User: The target is the head-tail connector protein from Tissierellales.

Target sequence: MINLQETKEWLRVDYDEDDTQIQLLIDTAETYLRDSIDDFDIKLVNDKFKNKAKLVMLVLVTNWYDNREFTELNVDEKVRYTINSLIQQMKHGYYGDINE

Starting nanobody, numbered sequentially along the chain: QVQLVETGGGLVQTGGSLRLSCKASGRPVSTINMGWFRQAPGKERDFVAKITAGSGITTYADSVKGRFTISRDNASNMVYLLMNNLKPEDTAVYYCAAQRFVDGPRGPILRYVYWGQGTQVTVSS

Modelled complex:
């Protein structure tokens, strides 16, 4: 979905010491979307859906990376408010004929 | 819904090796955070190892690091635990488990929700 290098560019991280941690956050953000959105992998072939998913993932990773002192990866209310419109569009929007 | 079934348990001598298998159904194992746990009689369930969705980042309990290896095969939808240099203290029922986000008091949190029935590993002296 998003890769390590483009995520580091988004975070403005130019060192490698956090690479494993950032990759873990990327994986976790994808899991969050897949758990939240029915037919996530089917919808992902649509470019509008994919672009929304990438933006949501970058916002999640930024939030978790900025708060990396936490021992658990929660999605706090402030992050959910920020991305809520995009998540509702991804849940309920039309993304083409997914049967074909 | 994810269903998990463990196999490969048995009796093995100290210093021996054993490979546990976990067959997953319902979702591809590449999309699920998967883990192994173990529970000895009268003790709490302990974390053993995990492998993340996507990139497959692995994490191990200190007591098994260097001896146990978690892996997955996306084609067969299997997760494995290769256990080398087994010790009597490794004797336990081993469980395969999978995570998902669930509702928590401060919003969704990531929890191991799907569990297999377990497979017995007994290490004799």
């Amino acid at each position: 979905m998003i890769n390590l290098q483009e995520t580091k560019e988004w975070l403005r991280v130019d060192y490698d010491e956090d690479d494993t941690q950032i990759q873990l956050l990327i994986d976790t953000a994808e899991t969050y979307l897949r758990d939240s959105i029915d037919d996530f992998d089917i919808k992902l072939v649509n470019d509008k859906f994919k672009n929304k998913a990438k933006l949501v993932m970058l916002v999640l990773v930024t939030n978790w990376y900025d708060n990396r002192e936490f021992t658990e990866l929660n999605v706090d209310e402030k992050v959910r408010y920020t991305i809520n419109s995009l998540i509702q569009q991804m849940k309920h929007g039309y993304y083409g004929d997914i049967n074909e | 819904q994810v269903q998990l079934v463990e196999t490969g348990g048995g009796l093995v001598q100290t210093g021996g090796s054993l490979r546990l298998s976990c067959k997953a159904s319902g979702r591809p194992v590449s999309t699920i955070n998967m883990g192994w746990f173990r529970q000895a009689p009268g003790k709490e369930r302990d974390f053993v190892a995990k492998i993340t969705a996507g990139s497959g980042i692995t994490t191990y309990a200190d007591s098994v690091k260097g001896r146990f290896t978690i892996s997955r095969d996306n084609a067969s939808n299997m997760v494995y635990l290769l256990m080398n240099n087994l010790k009597p203290e490794d004797t336990a029922v081993y469980y395969c488990a999978a995570q998902r986000f669930v509702d928590g008091p401060r919003g969704p949190i990531l929890r191991y929700v799907y569990w297999g029935q377990g497979t017995q590993v007994t290490v004799s002296s």

Advisor: All structures here, and all calls on whether binding rises, falls or holds, are computed rather than measured.

User: What's the binding verdict on Ser55Asn in the nanobody's CDR2?

Advisor: Unfavorable: weaker predicted binding. Ser55 hydrogen-bonds to the target's Gln23 and Asp27, and its backbone also bonds to Asp27. Asparagine yields no reliable model of the complex, perhaps because it is too long for this arrangement.

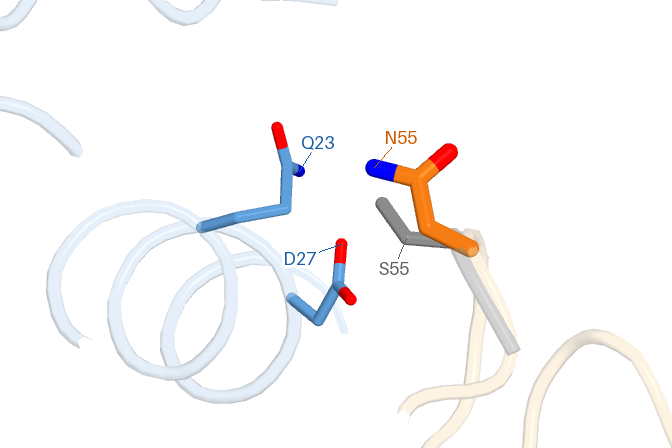
Ser55Asn beside target Gln23 and Asp27, with the old side chain gray, the new one orange and target residues blue. Each close-up shows one of several predicted models, with close polar atoms joined by dashes; only those that persist from model to model count as bonds in the text.

User: Is Gly56Ile, next door, predicted to improve on the reference?

Advisor: No, a step backward. Gly56 only grazes the target's Asp27, and the isoleucine design cannot be placed with confidence. The loop may need glycine's backbone freedom.

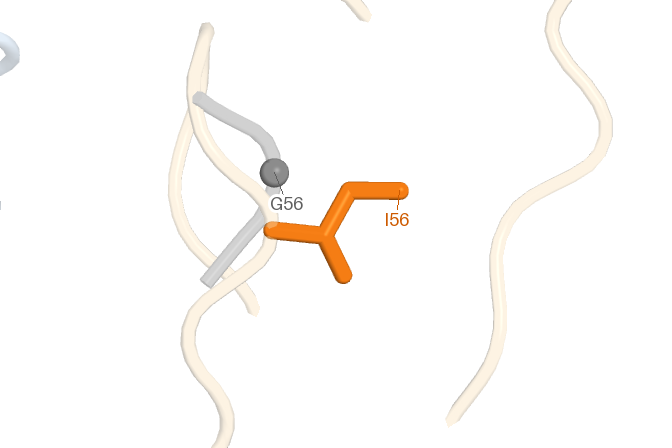
Gly56Ile, with no target residue close enough to draw.

User: Would Ser55Leu count as affinity-maturing?

Advisor: No, it is expected to erode affinity, and its binding mode is uncertain. Leucine adds bulk and cannot make serine's side-chain hydrogen bonds to the target's Gln23 and Asp27.

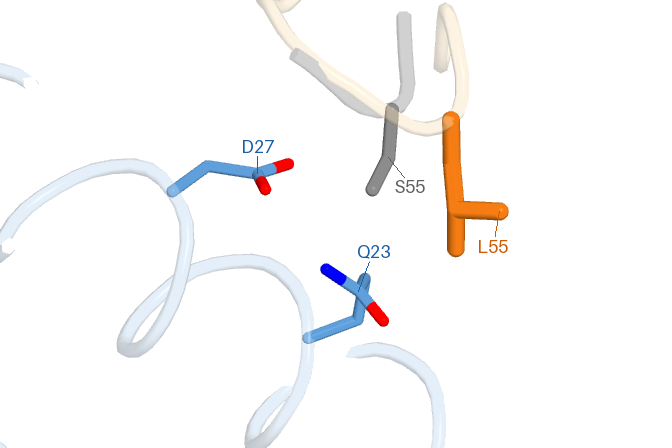
Ser55Leu near target Gln23 and Asp27.

User: Does Thr31Tyr in CDR1 leave binding better or worse?

Advisor: Far better, as predicted, so this design becomes the reference. Threonine rests against the target's Arg34; tyrosine keeps that contact and reaches Asp41, its broad ring plausibly suiting arginine's flat end. The nanobody's Phe101 and Pro108 also gain packing on target Asp35 and Val75, respectively, while its Arg27 stops packing against Arg34.

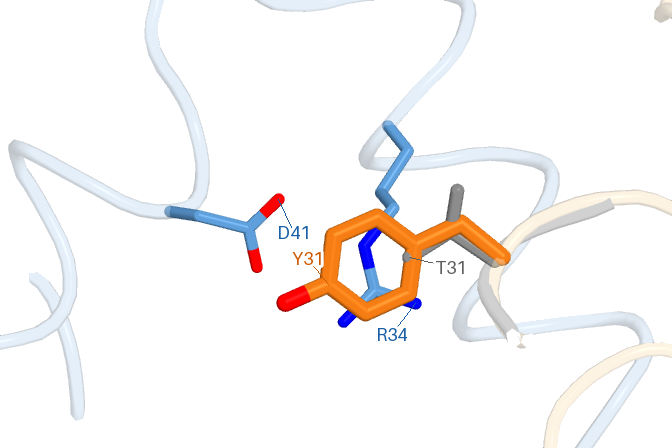
Thr31Tyr with target Arg34 and Asp41.

User: How would you classify Ala53Ser in CDR2?

Advisor: Strongly affinity-reducing in the prediction. Ala53 brushes the target's Asp27 and Thr31, and serine gives no dependable complex. Such light contacts don't explain the drop, though a hydroxyl may be awkward to bury here.

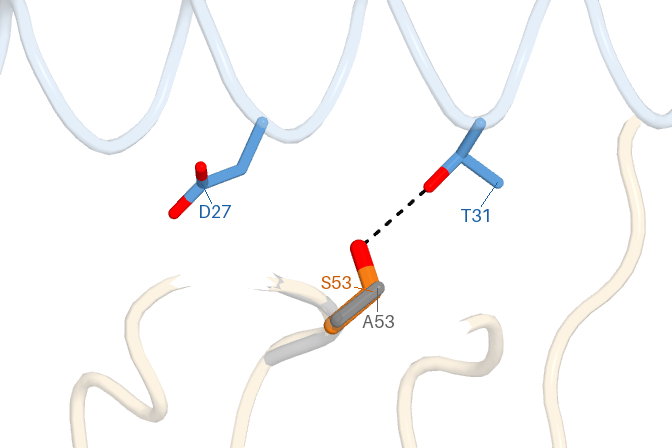
Ala53Ser near target Asp27 and Thr31.

User: Estimate whether Phe101Ser in CDR3 improves, impairs or maintains binding.

Advisor: It likely impairs it severely. Phe101 lies against the target's Thr28, Thr31, Tyr32 and Asp35, with its backbone bonded to Asp35. Serine leaves the docking unresolved, presumably because it cannot cover the ring's surface.

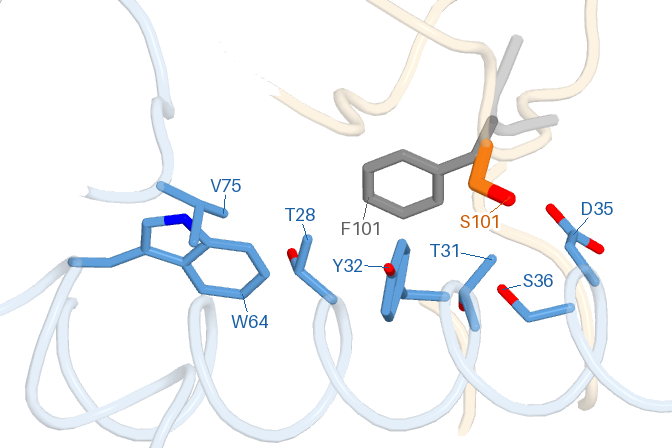
Phe101Ser amid target residues including Thr28, Thr31, Tyr32 and Asp35.

User: What's the verdict on Asn33Asp in CDR1?

Advisor: Very unfavorable: much weaker predicted binding. Asn33 only skims the target's Thr31, and aspartate produces no trustworthy placement. A negative charge may be unwelcome near a helix carrying Asp27 and Asp35.

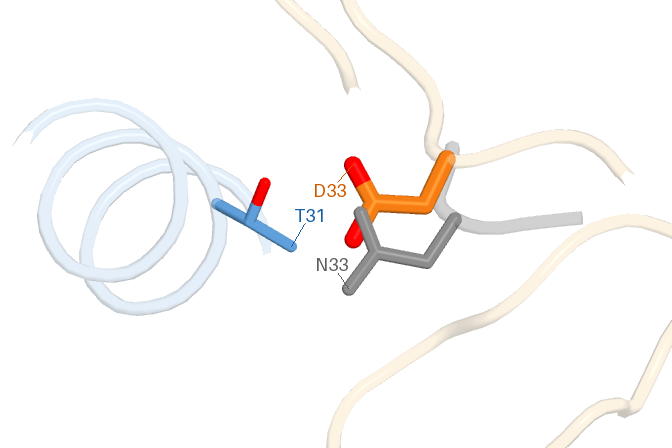
Asn33Asp beside target Thr31.

User: Is Thr52His in CDR2 a predicted improvement?

Advisor: No, a step backward. Threonine hydrogen-bonds to the target's Asp27, whereas histidine leans on Leu24 instead. The nanobody also loses Ser55's bond to target Gln23 and Pro108's packing on Val75, suggesting that the larger ring unsettles the fit.

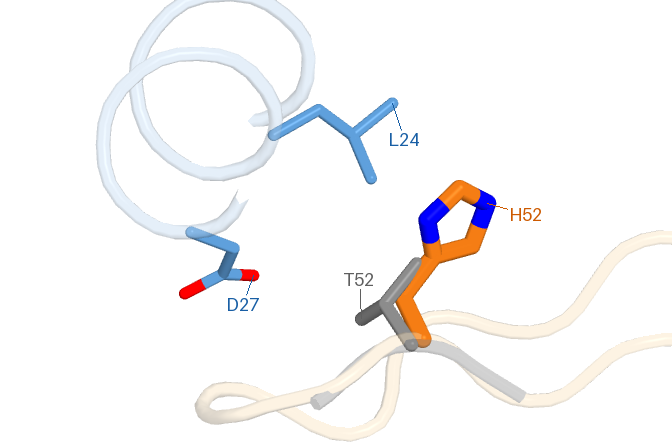
Thr52His with target Leu24 and Asp27.

User: Would Thr52Ile mature affinity?

Advisor: No, computed affinity erodes. Isoleucine touches the target's Leu24 and Asp27 but lacks threonine's hydrogen-bonding hydroxyl. The nanobody's Ser55 again loses its bond to Gln23, and its Arg106 loses a backbone bond to target Asn74. Both replacements suggest that packing cannot compensate for the bond to Asp27.

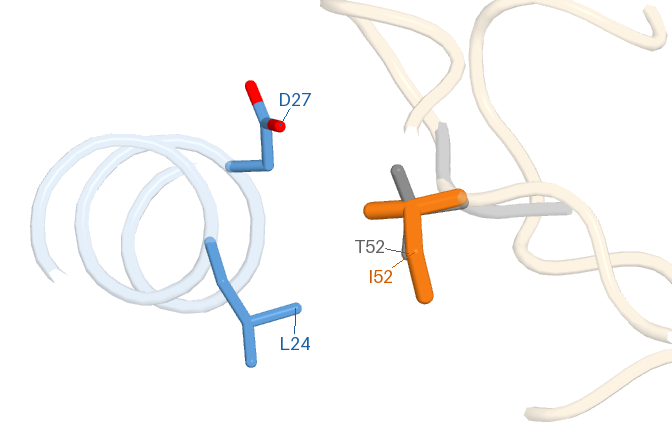
Thr52Ile with target Leu24 and Asp27.

User: Is binding better or worse with Tyr31Lys?

Advisor: Far worse, by prediction. Tyrosine spans the target's Arg34 and Asp41, while lysine gives no convincing bound structure. It could in principle pair with Asp41, but losing the ring and bringing a positive charge near Arg34 probably matter more.

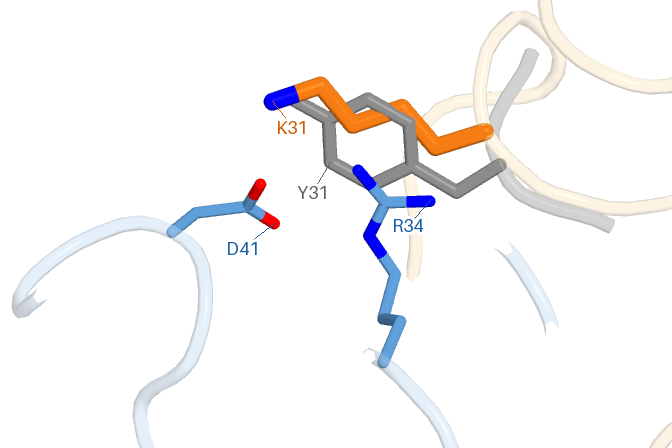
Tyr31Lys near target Arg34 and Asp41.

User: How would you classify Ser55Lys?

Advisor: Predicted to be sharply affinity-reducing, with no clear binding mode. Although the target's Asp27 offers an opposite charge, serine's bonds to it and Gln23 seem to require a short side chain, consistent with the asparagine and leucine results.

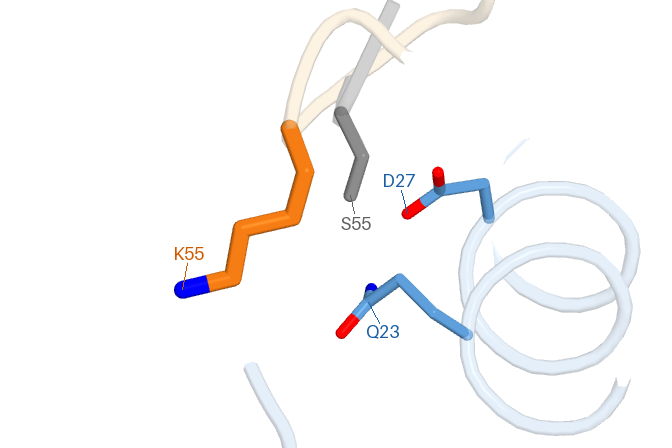
Ser55Lys near target Gln23 and Asp27.

User: What's your estimate for Asp103Asn in CDR3?

Advisor: It likely impairs binding greatly. Neither residue touches the target consistently, so direct contacts don't explain this. The nanobody's Arg106 loses its backbone bond to target Asn74, and Pro108 comes off Val75, hinting that aspartate helps shape CDR3.

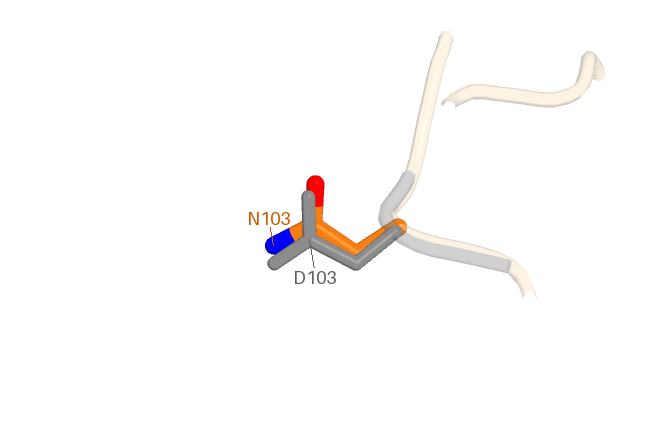
Asp103Asn, with no target residue near enough to show.

User: What's the verdict on Ile109Thr, also in CDR3?

Advisor: Favorable: stronger predicted binding, and the substitution joins Tyr31 in the reference. Isoleucine sits against Glu72 and Asn74 in a target loop. Threonine gives up Glu72 but both packs against and hydrogen-bonds to Asn74, although the nanobody's Arg106 loses its backbone bond there. A small polar group appears to suit this polar surface.

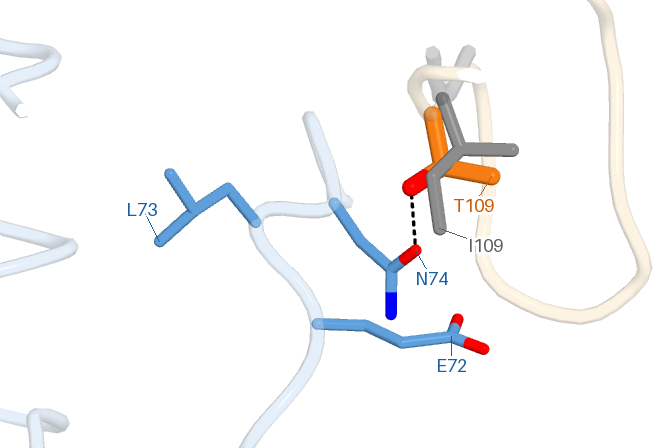
Ile109Thr beside target Glu72, Leu73 and Asn74.

User: Is Asn33Pro predicted to improve on that reference?

Advisor: Yes, an improvement, and it is carried forward. Asparagine has no steady target contact at this stage, whereas proline nestles against the target's Thr31. The nanobody's Arg27 regains packing on Arg34, Thr52 packs on Asp27, and Arg100 bonds to Asp35's backbone. The compact, rigid ring may hold CDR1 in a shape that seats the interface more closely.

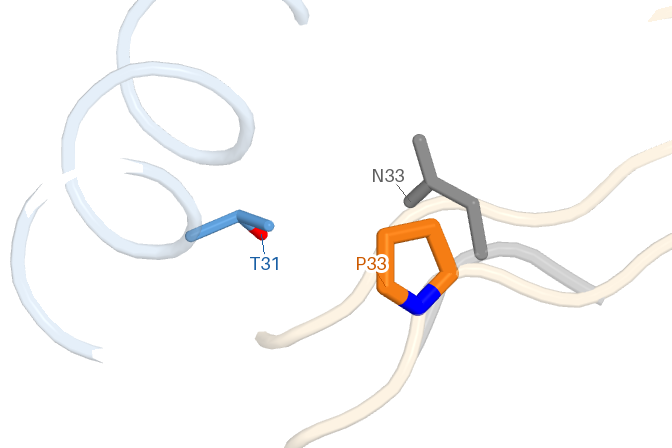
Asn33Pro beside target Thr31.

User: Would Arg100Leu in CDR3 be affinity-maturing?

Advisor: No, modelled affinity erodes. Arginine lies along the target's Asp35 and hydrogen-bonds to its backbone, while leucine hardly reaches it. The nanobody's Arg27 also loses its packing on target Arg34. This acidic spot seems to prefer a long hydrogen-bond donor.

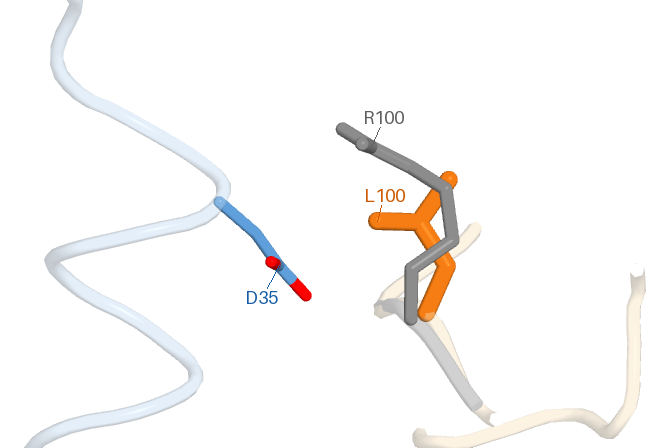
Arg100Leu near target Asp35.

User: Does Phe101Gln leave binding better or worse?

Advisor: Much worse, the prediction says. In this reference the ring contacts the target's Thr28, Thr31, Tyr32, Trp64 and Val75, and the glutamine design has no well-defined placement. As with serine, a polar side chain appears a poor substitute in this largely nonpolar pocket.

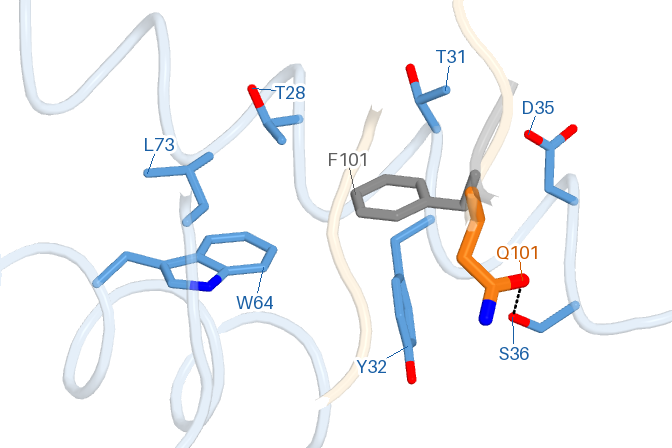
Phe101Gln among target residues including Thr28, Thr31, Tyr32 and Trp64.

User: How would you classify Pro33Ile?

Advisor: Strongly affinity-reducing, as computed. Proline packs against the target's Thr31, which isoleucine only grazes. The nanobody's Phe101 gains contact with target Asp35, but Arg27 moves away from Arg34 and Thr52 loses its packing on Asp27. Proline's advantage therefore probably comes from its shape and rigidity more than its hydrophobicity.

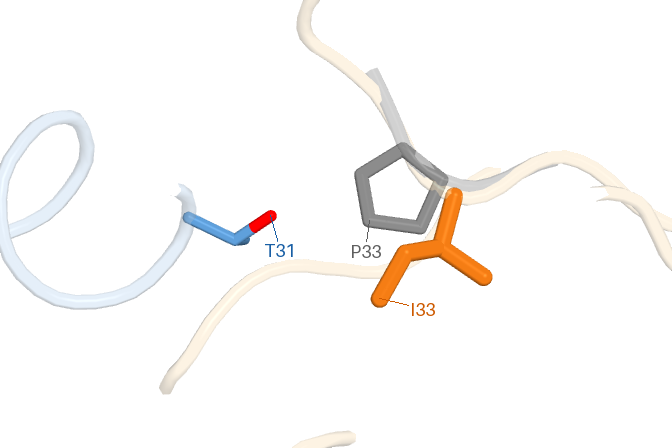
Pro33Ile beside target Thr31.

User: Which design is best overall?

Advisor: The one combining Thr31Tyr, Asn33Pro and Ile109Thr. It is predicted to bind far better than the starting nanobody, with a confidently modelled interface.

Its sequence: QVQLVETGGGLVQTGGSLRLSCKASGRPVSYIPMGWFRQAPGKERDFVAKITAGSGITTYADSVKGRFTISRDNASNMVYLLMNNLKPEDTAVYYCAAQRFVDGPRGPTLRYVYWGQGTQVTVSS

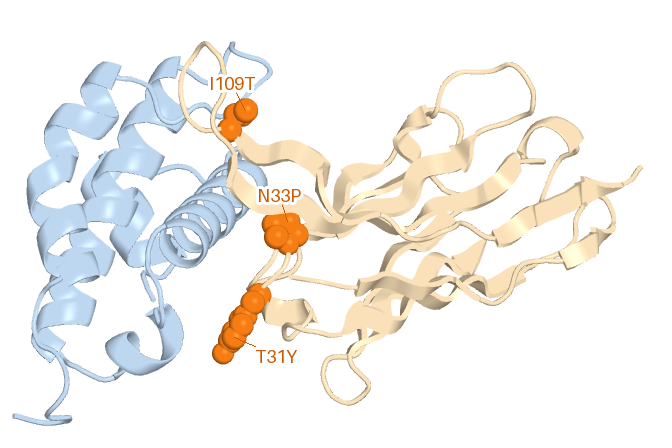
The final complex, with the target pale blue, the nanobody pale orange and the side chains changed from the start as orange spheres.

User: What does this target want from a binder?

Advisor: The predictions favor an aromatic anchor at nanobody position 101, set against the target's Thr28, Thr31, Tyr32, Trp64 and Val75. In CDR2, they favor small hydroxyl residues, Thr52 and Ser55, bonding to target Asp27, with Ser55 also reaching Gln23 and with Ala53 and Gly56 left as they are.

In CDR1, they prefer tyrosine at 31, across the target's Arg34 and Asp41, and proline at 33, against its Thr31. Target Asp35 is met by the nanobody's Arg100 and by a salt bridge from Arg27, a position not varied here. At the target's loop, the preference is for a small polar residue at 109: in the final model, threonine packs on Asn74 and bonds to Leu73's backbone, while the neighboring Pro108 rests on target Tyr32, Val75 and Arg80.

The predictions argue against larger side chains at nanobody positions 52, 55 and 56, serine at 53, polar replacements at 101, lysine at 31, aspartate or isoleucine at 33, and leucine at 100. They also favor keeping Asp103, even though it makes no steady contact with the target.